Minibinder variants against 5-carboxymethyl-2-hydroxymuconate isomerase

The target is 5-carboxymethyl-2-hydroxymuconate isomerase from Brevundimonas.

Target sequence: MPQITLEHSPHFDGTDWRALALEIHQLCVDVVGATTQACKTRIVRCDDLIIADGDPAQAMVHCDLRILTGRTQEQKTALGEAVQAALLAGVKPYDGPAQISVEIGALDKDNYRKVTLGG

Starting binder sequence: SAEQVELIRALVIEIKVYIRAFNRVMARASPAFKSDRTIAQRLADSAQKAVKKLKKAAGDNKEGKKQHKKLKKIVDKQAAAAKKLNEEGKKLQ

This is the structural model for those sequences.
Amino acid sequence: MPQITLEHSPHFDGTDWRALALEIHQLCVDVVGATTQACKTRIVRCDDLIIADGDPAQAMVHCDLRILTGRTQEQKTALGEAVQAALLAGVKPYDGPAQISVEIGALDKDNYRKVTLGG
Amino acid sequence: SAEQVELIRALVIEIKVYIRAFNRVMARASPAFKSDRTIAQRLADSAQKAVKKLKKAAGDNKEGKKQHKKLKKIVDKQAAAAKKLNEEGKKLQ
Repeated sequence: MPQITLEHSPHFDGTDWRALALEIHQLCVDVVGATTQACKTRIVRCDDLIIADGDPAQAMVHCDLRILTGRTQEQKTALGEAVQAALLAGVKPYDGPAQISVEIGALDKDNYRKVTLGG
Repeated sequence: SAEQVELIRALVIEIKVYIRAFNRVMARASPAFKSDRTIAQRLADSAQKAVKKLKKAAGDNKEGKKQHKKLKKIVDKQAAAAKKLNEEGKKLQ
């Protein structure tokens, strides 16, 4: 049940975020056996973002990707690396300083609840 | 083992993502564009690291060894292209 947040600075407004999110969904399916239906991504443009020394040329993208517990560390590492590669190639080119990061986190099976309606 | 097979599968997918991402970057790259040179180099390095992991994970698995041989050839070619792009970029500094 991948829960995905893509936070980005305004420098990346021209990115095709829909296409990139769908690519990340497919990586979750392919690498860790998620279902397409279970993948959910929110895109968060950060207007008030202070990075490092505060220079407005400082740019960032961060992906927080949470999946149910039970995958191996090696599978999670492979997913995180694949997602970072997709971000590096897929975000709008920017020749200034930028930090692109990904973290694979956990949804605790015992505390996660989901119901699907209308499907 | 089932765990070995799943790791091989995950690594093959990861490496193919690096290959596609590298090709996308190189299609727009210029030696003068420092960010593209940096991204290309990082993708190539990541792909080579993942190919090494695939070799180790494959062990005696026939399909894993076949995938490793195929992907290593592609990744090594991309690594050479990334190195050349960065050498050209340094001449422009």

All structures and binding outcomes here are computed predictions, and none is a measurement.

1. The first round changes Ser46 to Glu in helix 2 of the starting binder, which is the template until a variant outranks it. Ser46 has no stable contact with the target. The predicted binding call for this mutation is no change. Glu46 lies near target Glu81, but the pairing of negative charges carries no evident cost, perhaps because the side chains can move apart. The template keeps Ser46.

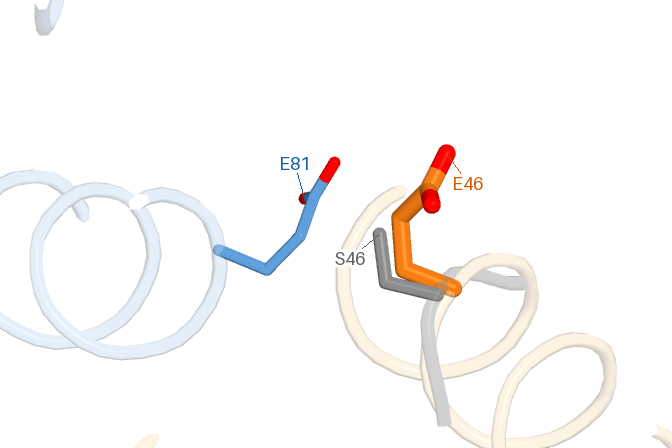
Binder Ser46 to Glu beside target Glu81, with the old side chain in gray, the new one in orange and the target residue in blue. In every panel, a dashed line is a polar contact in that particular model; the discussion ignores those that don't recur across predictions.

2. Val17 to Tyr alters a helix 1 residue that rests against target Ala82. The binder bearing Tyr17 is predicted to stick to the target far worse than the template. No reliable bound arrangement emerges, so its contacts are unknown. A likely reason is that the space beside this target helix fits a compact valine but not an aromatic ring. Val17 stays.

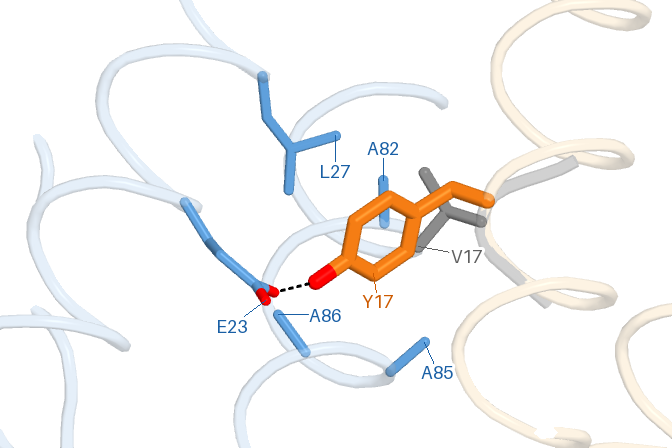
Binder Val17 to Tyr, with target Glu23, Leu27, Ala82, Ala85 and Ala86.

3. Lys34 to His falls at the start of helix 2, where the lysine's backbone hydrogen-bonds to target Asp95. When His34 is introduced, the modelled complex is about as tight as before. The same bond forms, and since it uses the main chain, the side chain probably matters little. Lys34 is retained.

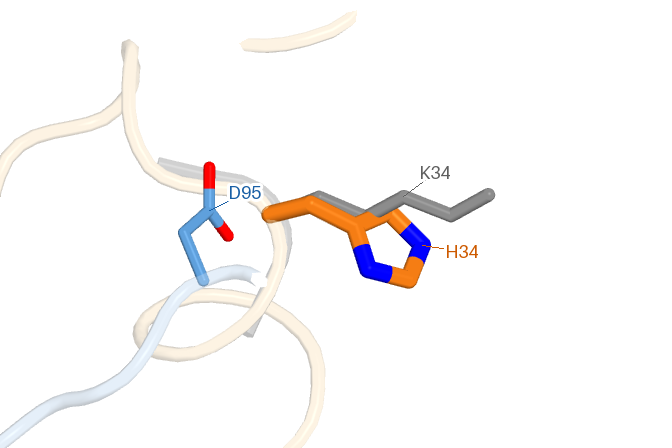
Binder Lys34 to His, with target Asp95.

4. Ile74 to Val shortens a helix 3 side chain that has no lasting contact with the target. The predicted consequence is preserved binding. Val74 does not engage the target either, and the binder's fold presumably tolerates a side chain one carbon smaller. The template is unchanged.

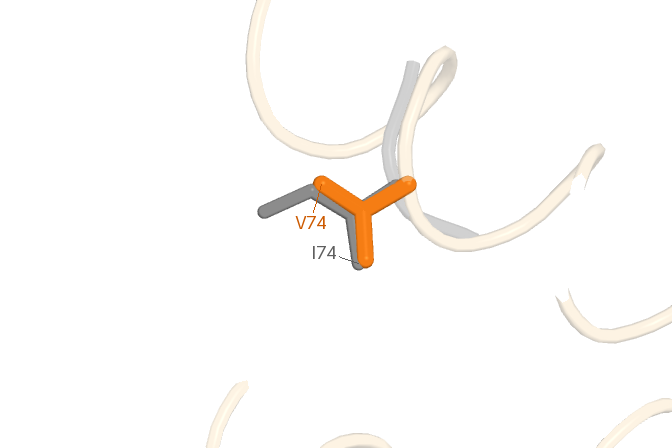
Binder Ile74 to Val, with no target residue near enough to draw.

5. Ile13 to His replaces a helix 1 residue that packs against target Asp30 and Val31. As a result, predicted affinity toward the target falls steeply. The variant cannot be placed on the target with confidence. A flat, polar imidazole is probably a poor substitute for a branched hydrocarbon against target Val31. Ile13 stays.

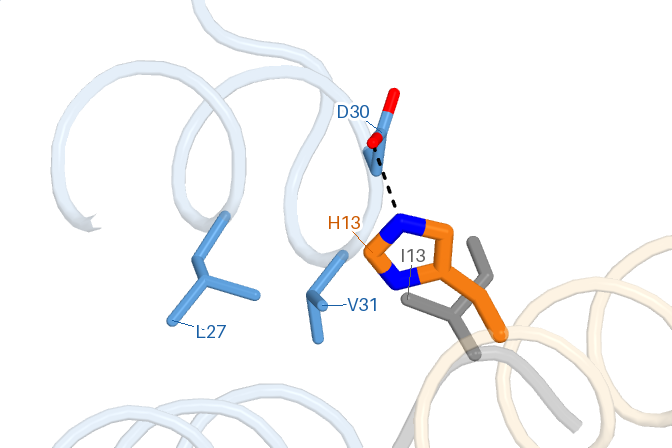
Binder Ile13 to His, with target Leu27, Asp30 and Val31.

6. Leu43 to Gln changes a helix 2 residue that covers target Ala85. The model says this mutation greatly weakens the interface. It gives no dependable complex to inspect. Glutamine is close to leucine in size, so the likely problem is polarity: an alanine methyl group offers a buried amide no hydrogen-bond partner. The template keeps Leu43.

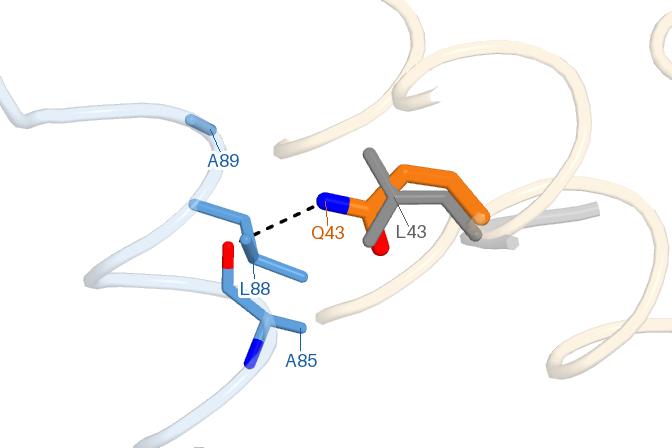
Binder Leu43 to Gln, with target Ala85, Leu88 and Ala89.

7. Arg24 to Asn is in helix 1, where the arginine forms a salt bridge with target Glu23 and lies against target Ala89. The predicted binding call is a loss. Asn24 holds neither contact, probably because it is uncharged and too short to span the gap. Arg24 is retained.

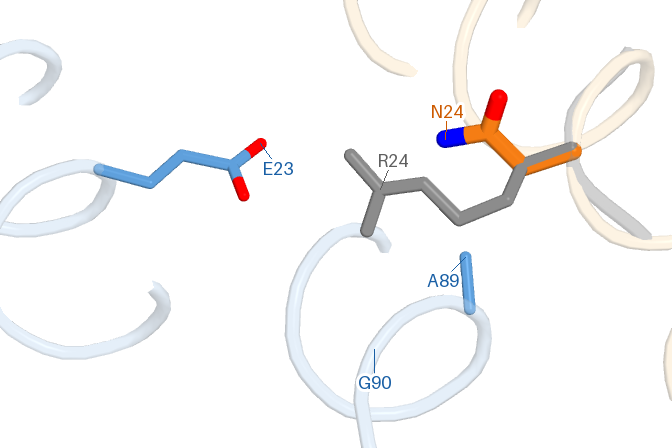
Binder Arg24 to Asn, with target Glu23, Ala89 and Gly90.

8. Ser35 to Asn sits early in helix 2, facing a target loop. The serine hydrogen-bonds to the backbone of target Tyr94 and, through both side chain and backbone, to target Asp95. The binder bearing Asn35 is predicted to stick far better than the template. Asn35 keeps the Tyr94 bond and its own backbone bond to Asp95, trades the side-chain bond to Asp95 for packing, and adds a hydrogen bond to the backbone of target Gly96. Its longer amide, with separate donor and acceptor atoms, probably matches this stretch of main chain better than a hydroxyl does. Elsewhere, binder Val17 meets target Leu27, while binder Arg9 loses its bond to the backbone of target Asp30 and binder Glu14 stops packing against target Glu81. This variant becomes the template.

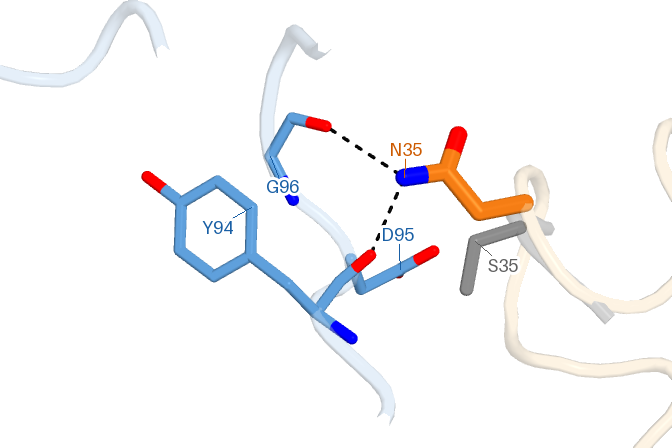
Binder Ser35 to Asn, with target Tyr94, Asp95 and Gly96.

9. Glu14 to Leu changes a helix 1 residue that leans on target Ala78. When Leu14 is introduced, the modelled complex is tighter. The leucine packs across target Ala78, Glu81 and Ala82. Alanine methyls and the carbon stem of a glutamate make a largely nonpolar patch, which plausibly suits leucine better than another acid. Binder Leu7 also settles against target Glu74 and binder Arg9 regains its bond to target Asp30, while binder Val17 and Tyr18 stop packing against target Leu27 and Glu81, respectively. Leu14 joins Asn35 in the template.

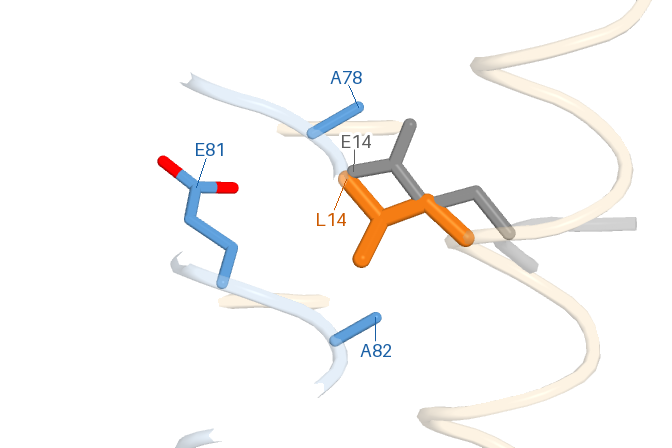
Binder Glu14 to Leu, with target Ala78, Glu81 and Ala82.

10. Phe33 to Gly removes a ring, in the loop after helix 1, that rests on target Asp95. The predicted consequence is preserved binding. Gly33 only grazes Asp95, and binder Arg28 picks up a hydrogen bond to the backbone of target Leu88. The ring may contribute little, or the new bond may make up for it. The template keeps Phe33.

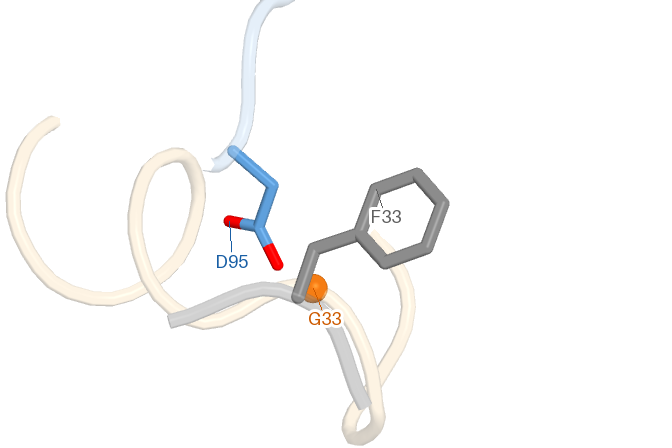
Binder Phe33 to Gly, with target Asp95.

11. Ala10 to Ile enlarges a helix 1 residue that just brushes target Ala78. As a result, predicted affinity toward the target rises. Ile10 packs against target Gln75, and the larger nonpolar side chain likely fills space that alanine leaves open between the helices. Ile10 enters the template alongside Leu14 and Asn35.

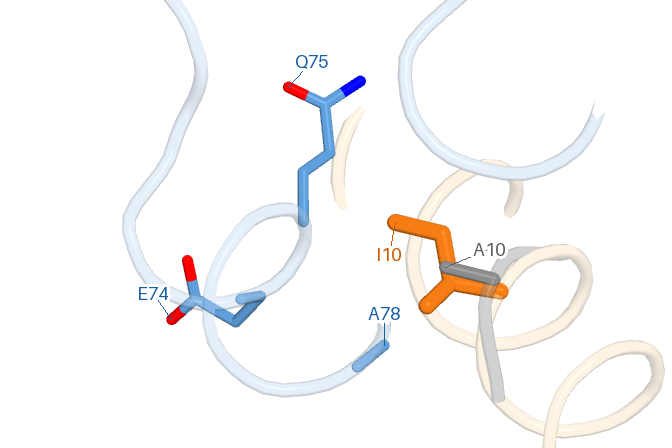
Binder Ala10 to Ile, with target Glu74, Gln75 and Ala78.

12. Val25 to Phe changes a helix 1 residue that sits against target Ala89. The model says the interface is about as strong as before. Phe25 still packs there, and binder Val17 reaches target Leu27. Meanwhile, binder Arg24 and Arg28 lose their contacts with target Ala89, and binder Glu6 loses a hydrogen bond to target Gln75. The ring seems to fit through small shifts whose gains and losses cancel. Val25 stays.

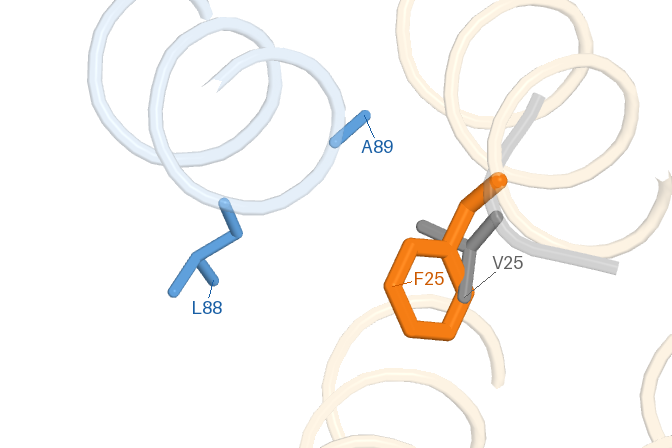
Binder Val25 to Phe, with target Leu88 and Ala89.

13. Leu7 to Tyr lies near the start of helix 1, where the leucine touches target Glu74. The predicted binding call for this round is no change. Tyr7 packs against the same residue, and the bond from binder Glu6 to target Gln75 is lost. This end of the interface probably has room for a ring but little extra surface for it to cover. Leu7 is retained.

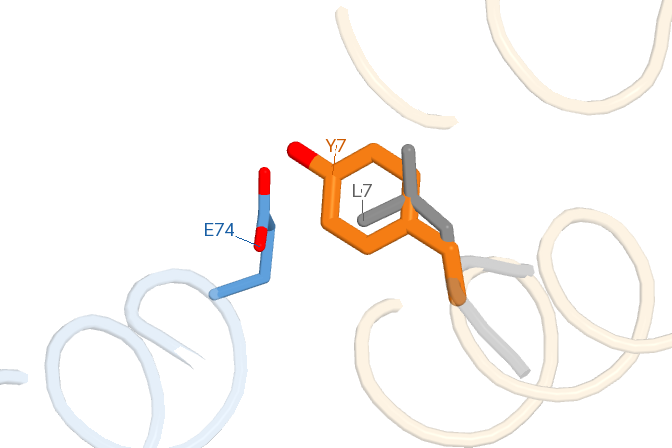
Binder Leu7 to Tyr, with target Glu74.

14. Phe33 to His revisits the loop residue that rests on target Asp95. The binder bearing His33 is expected to stick about as well as the template. Like glycine, histidine makes only glancing contact with Asp95, and binder Arg28 again bonds to the backbone of target Leu88. Both rounds suggest that the phenyl contact is dispensable. The template is unchanged.

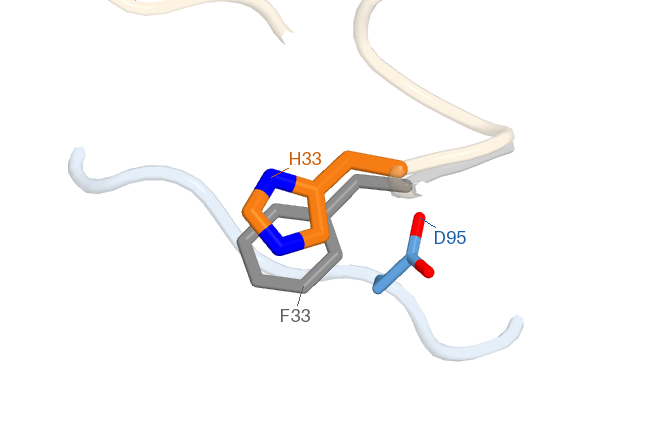
Binder Phe33 to His, with target Asp95.

15. Arg24 to Pro replaces the helix 1 arginine that pairs with target Glu23 and packs against target Ala89. When Pro24 is introduced, the modelled complex is far weaker. No trustworthy binding mode is found. Like asparagine, proline cannot form the salt bridge. It also lacks the backbone NH that a helix needs, so distortion of helix 1 may explain the larger loss. Arg24 stays.

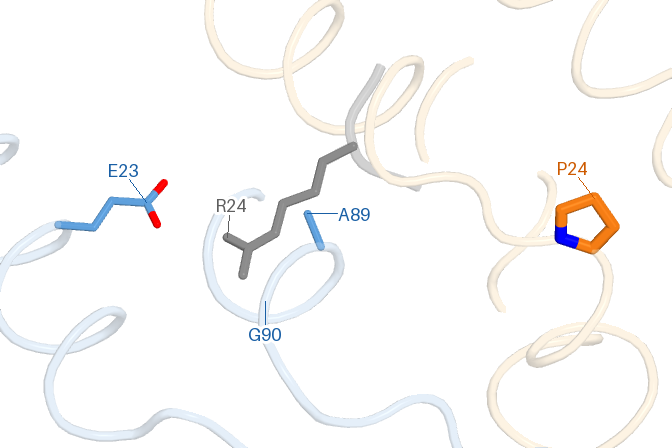
Binder Arg24 to Pro, laid onto the earlier design's pose, with target Glu23, Ala89 and Gly90.

16. Gln48 to Leu changes a helix 2 residue with no persistent target contact. The predicted consequence is preserved binding. Leu48 also stays off the target, so its nonpolar surface presumably has nothing there to pack against. The template keeps Gln48.

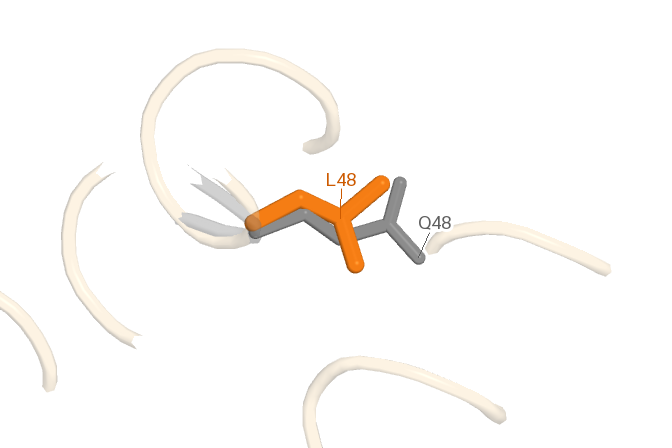
Binder Gln48 to Leu, with no target residue near enough to draw.

The best design overall is the round 11 template, carrying Ala10 to Ile, Glu14 to Leu and Ser35 to Asn. It is predicted to bind far better than the starting binder, and its interface is modelled with confidence.

Final binder sequence: SAEQVELIRILVILIKVYIRAFNRVMARASPAFKNDRTIAQRLADSAQKAVKKLKKAAGDNKEGKKQHKKLKKIVDKQAAAAKKLNEEGKKLQ

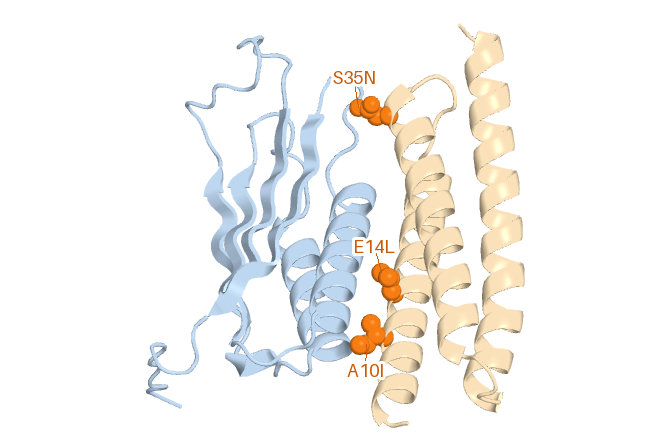
The whole final complex, with the target in pale blue, the binder in pale orange and the side chains that differ from the start as orange spheres.

The predictions favor a binder that covers the target's alanine-rich helix face with nonpolar side chains of suitable size. Binder Ile10 meets target Gln75, Leu14 spans target Ala78, Glu81 and Ala82, a compact Val17 sits on target Ala82, and Leu43 covers target Ala85. Binder Ile13 adds packing on the neighboring target helix, at Asp30. The favored polar anchors are a long, positive Arg24 reaching target Glu23 and an Asn35 amide bonding to the backbone of target Tyr94 and Gly96.

The predictions argue against a bulky ring at binder position 17, polar replacements at 13 and 43, an acid at 14, and a short neutral residue or especially proline at 24. The substitutions tried at binder positions 7, 25, 33, 34, 46, 48 and 74 leave predicted binding about the same, so these sites appear to allow more freedom.